An exposed strand edge beside a patch of greasy helical side chains poses a mixed chemical problem: a binder must satisfy backbone hydrogen bonds, cover nonpolar surface and accommodate the surrounding charges. Here that site belonged to the protein-export protein SecB from Thalassospira, and the partner was a 65-residue minibinder. All structures and outcomes below were predicted by computation, and none came from an experiment.

Target sequence: MADENTTGAEGAAEQQQQPAANPITIHTQYIKDLSFENPNAPESVALQQQPKINIDVDVEARTTQDQKLHEVTIKINVKADVADKVAFIAELQYGAVVTLNVSDEHRLPVLMIEVPRLLFPYVRKIIADLTADGGFPPLMMQQIDFADLFRKKFAKKMEGQPAGNA

Starting binder: GIEYSLDSKGTLYVRDLDGGDSPPYAIDLDDVDPDDFYAMLSEIHAAESSEEFERIMDEFMAKLQ

Structure prediction before any mutation:
């Protein structure tokens, strides 16, 4: 690649230092499923107690038949309870199609840790907007430690690899 | 292709998308040695048939018992 022109001129190594290709390329993102239920309205909205929030997070990765494209999906299930009754239930499946340029042993950790980390800001915003539209204070999800979810003992094998700055 | 699904409890489900309606293999990541795990991943990524995938996974699951 003799034409570093898009990043031309640059003196610092990082200036146009390209790992041979980006380790992660996100081609598209989309909502696969979104639902909100407020089955005990209007009483649930009028109770003025803080809800008890339970959030479950799952990560799914699928590979196409030619093994070149992957779909990563973050699945969020939120259940909010007030006084032991359901205040609301929110469900989101948020997907992205990616290609990877990583070694085979790093493929799954990248799909389960790095890609979800990149997608999470969008997930956080969708859940906040959904709960606000549902008549509740916006639920601002905390950052999820996807490396801990996958278990840190597996994530440590990636530390010798340059993580792409997505 | 292959489908991986990780739940919040640390269970990884692995399924061969080309294997029909076979149930996924459920792996508790807390019970798995990382070297064995990554060796299994390399083998299933190189597998050329559903039969080879199943053989690899059956052998891997037997180590966990």
């Amino acid at each position: 690649m003799a034409d570093e022109n898009t990043t031309g001129a640059e003196g610092a190594a990082e200036q146009q230092q390209q790992p041979a290709a980006n380790p992660i390329t996100i081609h598209t993102q989309y909502i696969k499923d979104l639902s909100f239920e407020n089955p005990n309205a209007p009483e649930s909205v009028a109770l003025q107690q803080q809800p008890k929030i339970n959030i479950d997070v799952d990560v799914e990765a699928r590979t196409t038949q030619d093994q070149k494209l992957h779909e990563v999906t973050i699945k969020i299930n939120v259940k909010a309870d007030v006084a032991d009754k359901v205040a609301f239930i929110a469900e989101l499946q948020y997907g992205a199609v990616v290609t990877l340029n990583v070694s085979d042993e790093h493929r799954l950790p990248v799909l389960m840790i790095e890609v979800p980390r990149l997608l999470f800001p969008y997930v956080r915003k969708i859940i906040a907007d959904l709960t606000a539209d549902g008549g509740f204070p916006p639920l601002m999800m905390q950052q999820i430690d996807f490396a801990d979810l996958f278990r840190k003992k597996f994530a440590k094998k990636m530390e010798g690899q340059p993580a792409g700055n997505a | 292709g292959i489908e991986y699904s990780l739940d919040s409890k640390g269970t990884l489900y692995v399924r061969d998308l080309d294997g029909g309606d076979s149930p996924p293999y459920a792996i508790d990541l807390d019970d798995v040695d990382p070297d064995d795990f990554y060796a299994m991943l390399s083998e299933i990524h190189a597998a050329e048939s559903s039969e080879e995938f199943e053989r690899i996974m059956d052998e891997f699951m037997a180590k966990l018992q």

The binder's first strand paired with SecB's strand around Val59 and Ala61, while a loop and its first helix lay against target helices bearing Leu108 and Phe154. This design served as the current lead. Mutations always refer to the binder, and contact partners to SecB unless stated otherwise.

The first candidate changed Ile2 to Val, Lys9 to His and Asp35 to Gln. Ile2 and Lys9 made backbone hydrogen bonds to SecB's Thr63 and Arg151, respectively, while Asp35 had no lasting contact. It came out behind in the prediction. Both bonds survived, but the binder's Glu3 lost its salt bridge to Arg62, with no clear link to any one mutation.

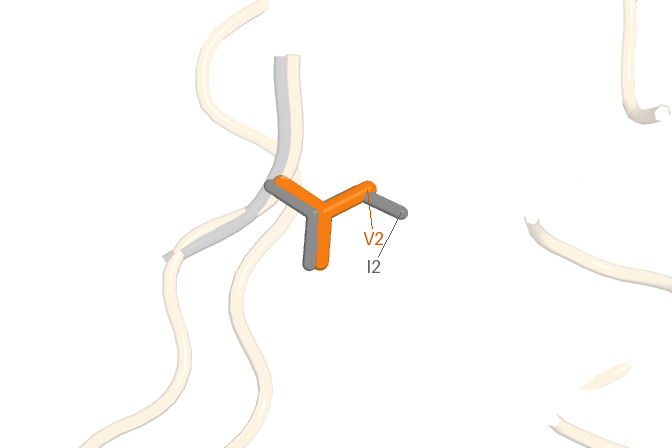
Ile2 to Val, with no target residue near enough to draw; close-ups show old side chains in gray, new ones in orange and target residues in blue. In every panel, a dashed line is a polar contact in that particular model; the text follows the consensus of the predictions, so the two can differ.

Next came Leu6 to Met, Asp7 to Ser and Leu17 to Phe. Leu6, on the paired strand, nestled against SecB's Met112, Leu149 and Phe150; the other two only grazed the target. The combination was predicted to be neutral, and the lead stayed. Met6 gave up Leu149 while Phe17 gained Thr63, possibly offsetting changes.

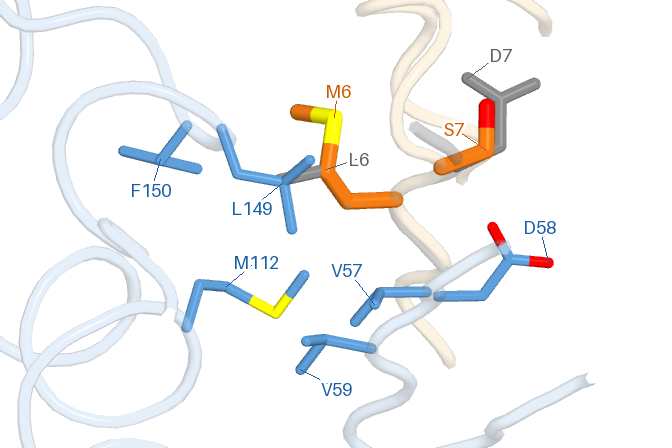
Leu6 to Met and Asp7 to Ser, with target Asp58, Val59, Met112, Leu149 and Phe150.

Another candidate combined Leu6 to Ile, Leu12 to Glu and Phe37 to Leu. Leu12, on the second strand, skimmed SecB's Leu108 and Met112, and helical Phe37 rested on Leu108 and Phe154. Predicted binding was severely impaired, and no reliable complex emerged. Reshaping two hydrophobic contacts while placing a charge beside them may have been too disruptive.

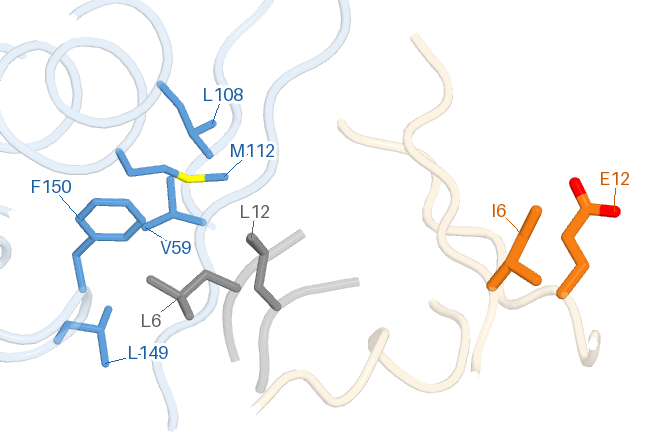
Leu6 to Ile and Leu12 to Glu, overlaid on the lead's pose near target Leu108, Met112 and Phe150.

Phe37 to Tyr was then paired with Asp18 to Asn, at a loop residue that merely brushed SecB's Gln65. This candidate came out far behind in the prediction, with its placement uncertain. Tyrosine's hydroxyl might be hard to accommodate beside the target's Leu108 and Phe154, although Asn18 could also have contributed.

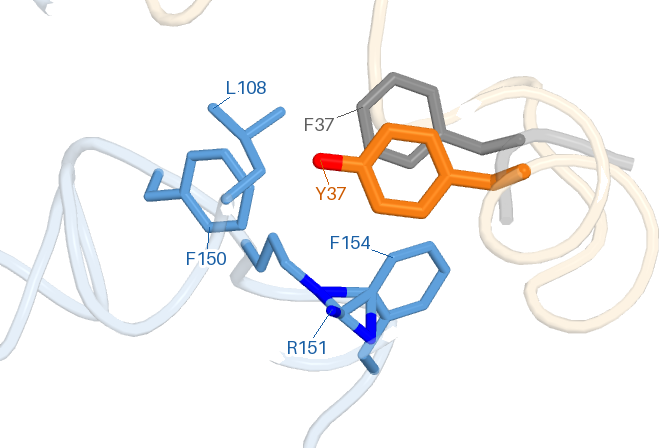
Phe37 to Tyr, with target Leu108, Phe150, Arg151 and Phe154.

Tyr4 to Gln and Asp30 to Tyr followed. Tyr4 paired its backbone with SecB's Ala61 and leaned on Leu108, while Asp30, in the loop, formed a salt bridge with Arg151. The pair was predicted to be strongly deleterious and gave no trustworthy binding mode. Removing an aromatic ring and a complementary charge together was a plausible cause.

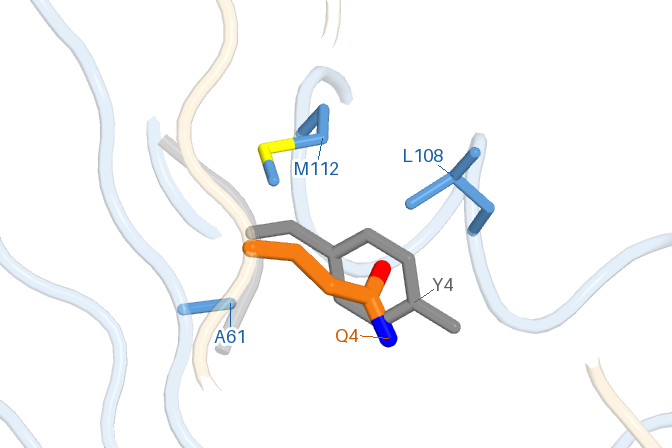
Tyr4 to Gln, with target Ala61, Leu108 and Met112.

Leu6 to Met returned with Asp7 to His and Phe37 to Trp, altering both hydrophobic contacts and a strand residue that grazed SecB's Asp58. These were predicted to impair binding. His7 hydrogen-bonded to Asp58 and Trp37 kept phenylalanine's partners, but Met6 lost its backbone bond to Val59, and the binder's Tyr38 and Leu41 left Pro109 and Leu108, respectively. The larger ring may have displaced its helix.

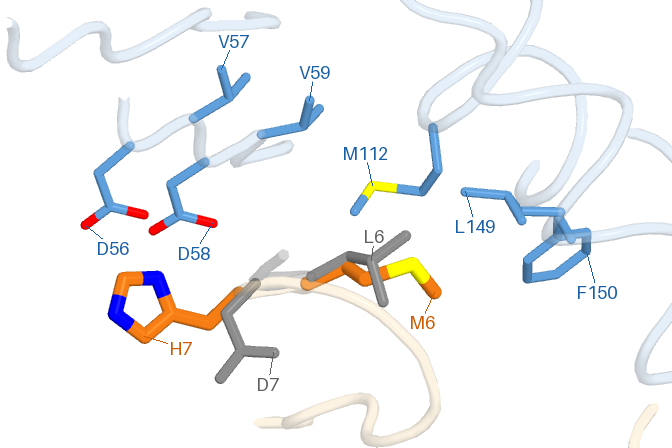
Leu6 to Met and Asp7 to His, with target Asp58, Val59, Met112 and Phe150.

The next candidate carried Glu3 to Leu and His45 to Lys. Glu3 bridged to SecB's Arg62 but also sat near the like-charged Glu60; helical His45 hydrogen-bonded to Arg107. Predicted binding was essentially unchanged, so the lead was retained. Leu3 still touched Arg62, and Lys45 formed a salt bridge with Asp104 while approaching the positive Arg107. Each position apparently traded attraction against repulsion.

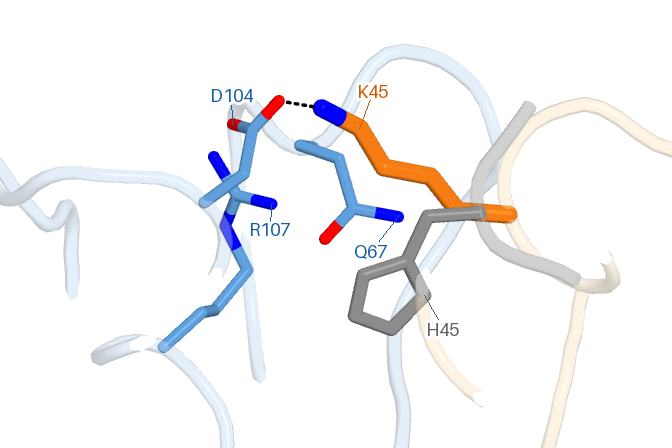
His45 to Lys, with target Gln67, Asp104 and Arg107.

His45 to Lys was also tried with Pro34 to Met, where the proline, early in the first helix, touched SecB's Lys153 and Phe154. The prediction put this candidate behind. Met34 reached Lys157 and Lys45 again found Asp104, but hydrogen bonds from the binder's Leu29 to Lys153 and Tyr38 to Phe154 disappeared. The long methionine may have unsettled this region.

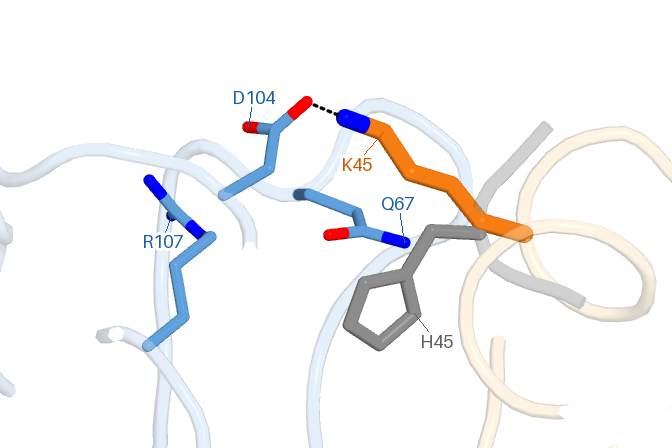
His45 to Lys, alongside target Gln67, Asp104 and Arg107.

Pro34 to Val came with Ser5 to Arg, at a strand position lying against SecB's Glu60. This candidate came out ahead in the prediction and became the current lead. Arg5 kept that contact and added a salt bridge to Asp58, a natural match for this acidic stretch. Val34 reached Lys157, but so had methionine, which made arginine the likelier, though unproven, contributor.

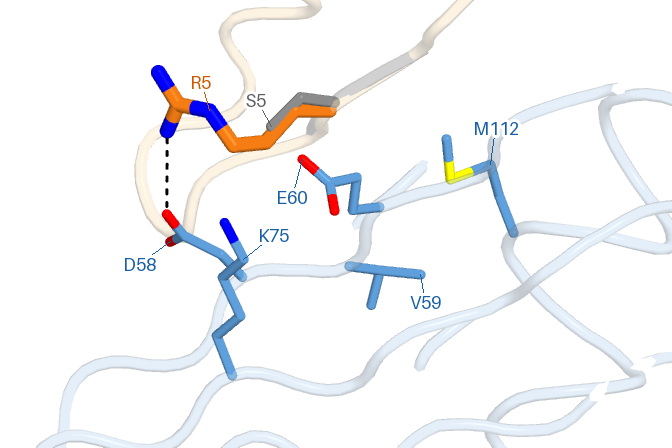
Ser5 to Arg, with target Asp58, Val59, Glu60 and Lys75.

On that background, Ile2 to Lys was combined with Tyr38 to Phe. Ile2 supplied backbone pairing, while helical Tyr38 touched SecB's Glu105, Pro109, Phe154 and Lys157 and hydrogen-bonded to the Phe154 backbone. The mutations were predicted to impair binding greatly, leaving no dependable pose. Phenylalanine lacks the hydroxyl for that bond, though Lys2 might also have disturbed the strand.

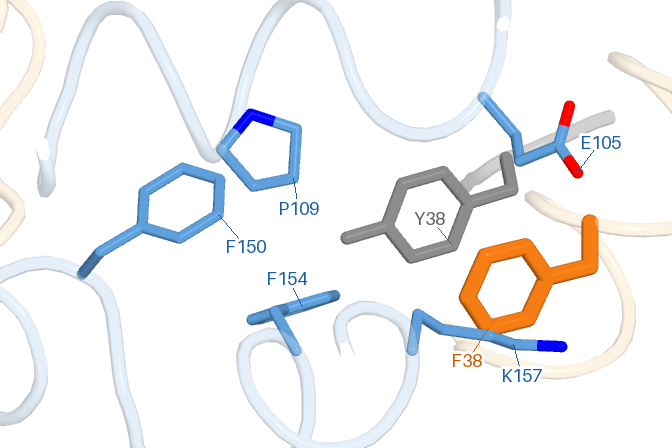
Tyr38 to Phe, overlaid on the lead's pose with target Glu105, Pro109, Phe154 and Lys157.

Asp30 to Asn and Val32 to Ile altered the loop, where Asp30 engaged SecB's Arg151 and Val32 contacted Lys153 and Phe154. The candidate fell far behind in the prediction. Asn30 touched Lys153 instead of Arg151, and the backbone bonds from binder positions 29 and 32 to Lys153 vanished. The aspartate's charge had probably helped hold the loop in place.

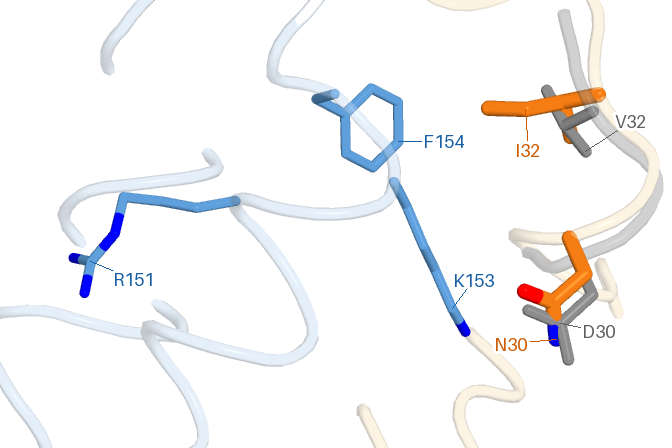
Asp30 to Asn and Val32 to Ile, with target Arg151, Lys153 and Phe154.

Glu3 to Ile, Leu29 to Ile and Leu41 to Ser came next. Glu3 bridged to SecB's Arg62, loop residue Leu29 lay against Phe150, Arg151 and Phe154, and helical Leu41 covered Leu108. The set was predicted to be highly deleterious. The salt bridge went, Ile29 lost Phe154 and its bond to Lys153, and Ser41 made no lasting contact. Reduced hydrophobic coverage seemed a likely cause.

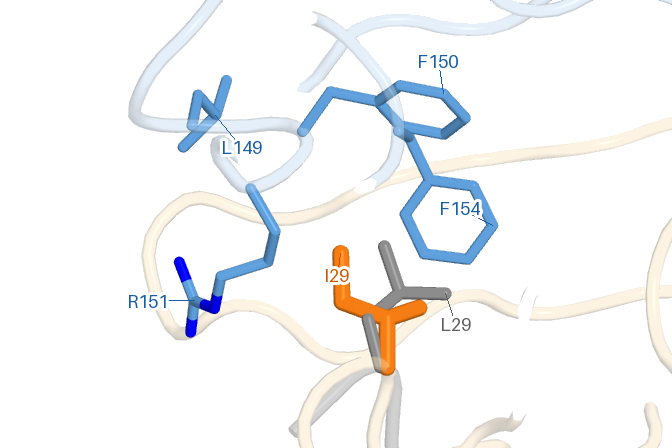
Leu29 to Ile, with target Leu149, Phe150, Arg151 and Phe154.

Glu3 to Gln, Lys9 to Glu and Asp30 to Pro changed one partner of SecB's Arg62 and two of Arg151. Predicted binding suffered heavily, and the complex could not be placed with confidence. Since Leu3 had been tolerated, losing Asp30 was more suspect than losing Glu3's charge, although Glu9 remained a possible cause.

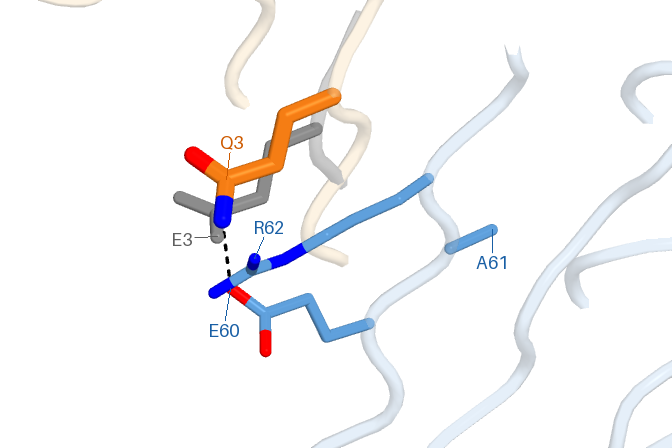
Glu3 to Gln, with target Glu60, Ala61 and Arg62.

Gly19 to Ala, Ala26 to Pro and Glu59 to Ala lay in a binder loop, third strand and second helix, respectively, none in sustained contact with SecB. Together they were predicted to improve binding, and all were carried into the current lead. The new residues made no lasting contacts either, and Val34 lost Lys157, so the interface did not explain the gain. Alanine and proline may have stiffened the binder.

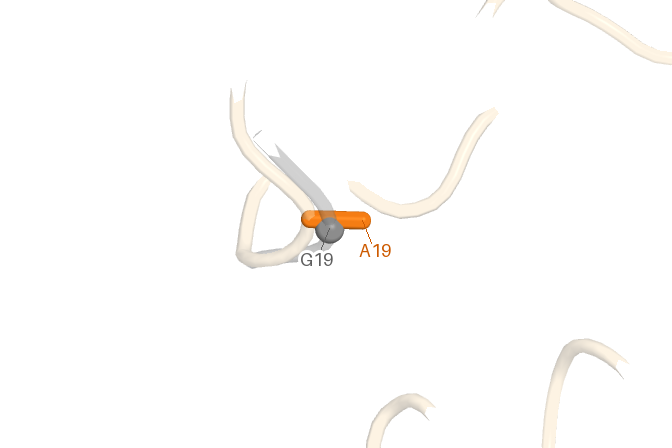
Gly19 to Ala, with no target residue near enough to draw.

A further candidate changed Glu3 to Arg, Tyr4 to Ala and Ala47 to Val. The strand residues contacted SecB's Glu60 through Arg62 and Leu108, while Ala47, in a loop, grazed Gln65. It came out behind in the prediction. Arg3 bridged to Glu60 and Ala4 kept its contacts, but the binder's Phe37 left Leu108 as Leu12 settled against it. Removing the tyrosine ring may have forced this repacking.

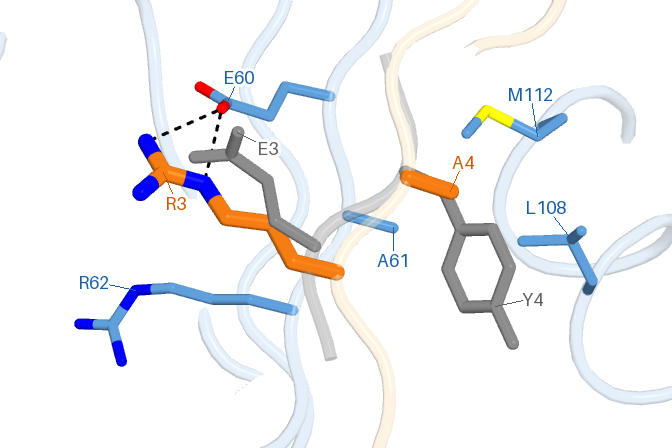
Tyr4 to Ala and Glu3 to Arg, with target Glu60, Ala61, Arg62 and Leu108.

Leu6 to Ile and Leu29 to Ile were then combined, at two positions touching SecB's Phe150. The prediction placed this candidate far behind. Neither isoleucine contacted Phe150, and the binder's Tyr38 lost Pro109, Lys157 and its bond to Phe154. Isoleucine matches leucine in size, so branching next to the backbone probably spoiled the fit.

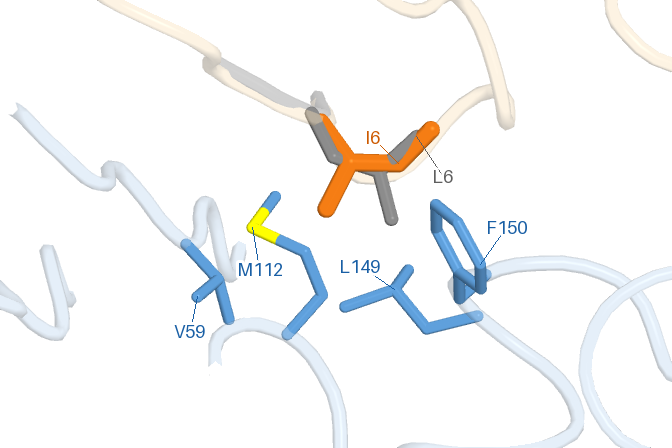
Leu6 to Ile, with target Val59, Met112, Leu149 and Phe150.

Glu3 to Lys was paired with Tyr38 to Arg, replacing the partner of SecB's Arg62 and the ring against Pro109, Phe154 and Lys157. This was predicted to be deleterious. Lys3 bridged to Glu60, while Arg38 abandoned tyrosine's contacts and hydrogen-bonded to Gln161. That polar contact apparently could not replace a ring and its hydroxyl together.

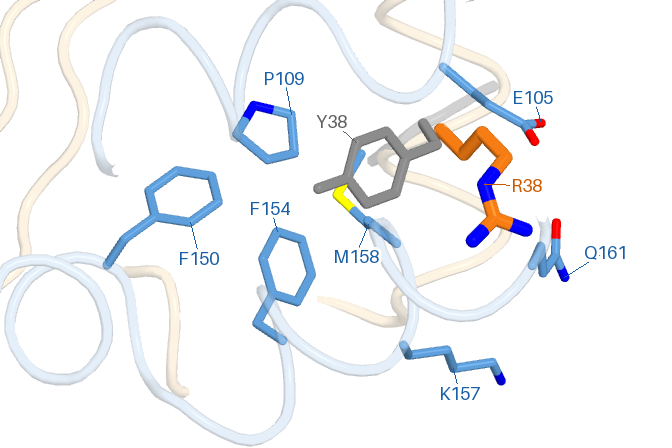
Tyr38 to Arg, with target Pro109, Phe154, Lys157 and Gln161.

The best design therefore carried Ser5 to Arg, Pro34 to Val, Gly19 to Ala, Ala26 to Pro and Glu59 to Ala. It came out far ahead of the start in the prediction, with a confidently modelled interface.

Final binder: GIEYRLDSKGTLYVRDLDAGDSPPYPIDLDDVDVDDFYAMLSEIHAAESSEEFERIMDAFMAKLQ

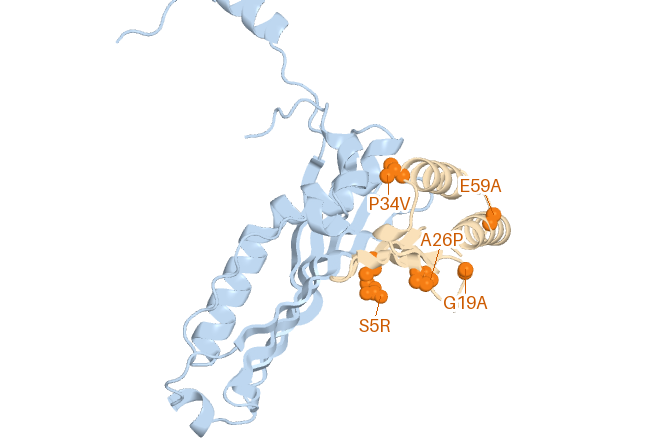
The final complex, with the target pale blue, the binder pale orange and side chains that differ from the start as orange spheres.

Because mutations came in groups, single-position preferences remained inferences. The predictions favored a binder strand pairing through positions 2, 4 and 6 with SecB's Thr63, Ala61 and Val59, with Arg5 facing Asp58 and Glu60. They favored leucines at binder positions 6 and 29 against Phe150, and Tyr4, Phe37 and Leu41 over Leu108. Along the target helix bearing Arg151 and Phe154, they favored a negative Asp30, compact valines at 32 and 34, and Tyr38 with both ring and hydroxyl. Binder positions 3 and 45 appeared more flexible, though no replacement there accompanied a gain. The changes to avoid, by these predictions, were isoleucine at 6 or 29, loss of the charge at 30, a small or polar residue at 41, and replacement of the aromatics at 4, 37 or 38.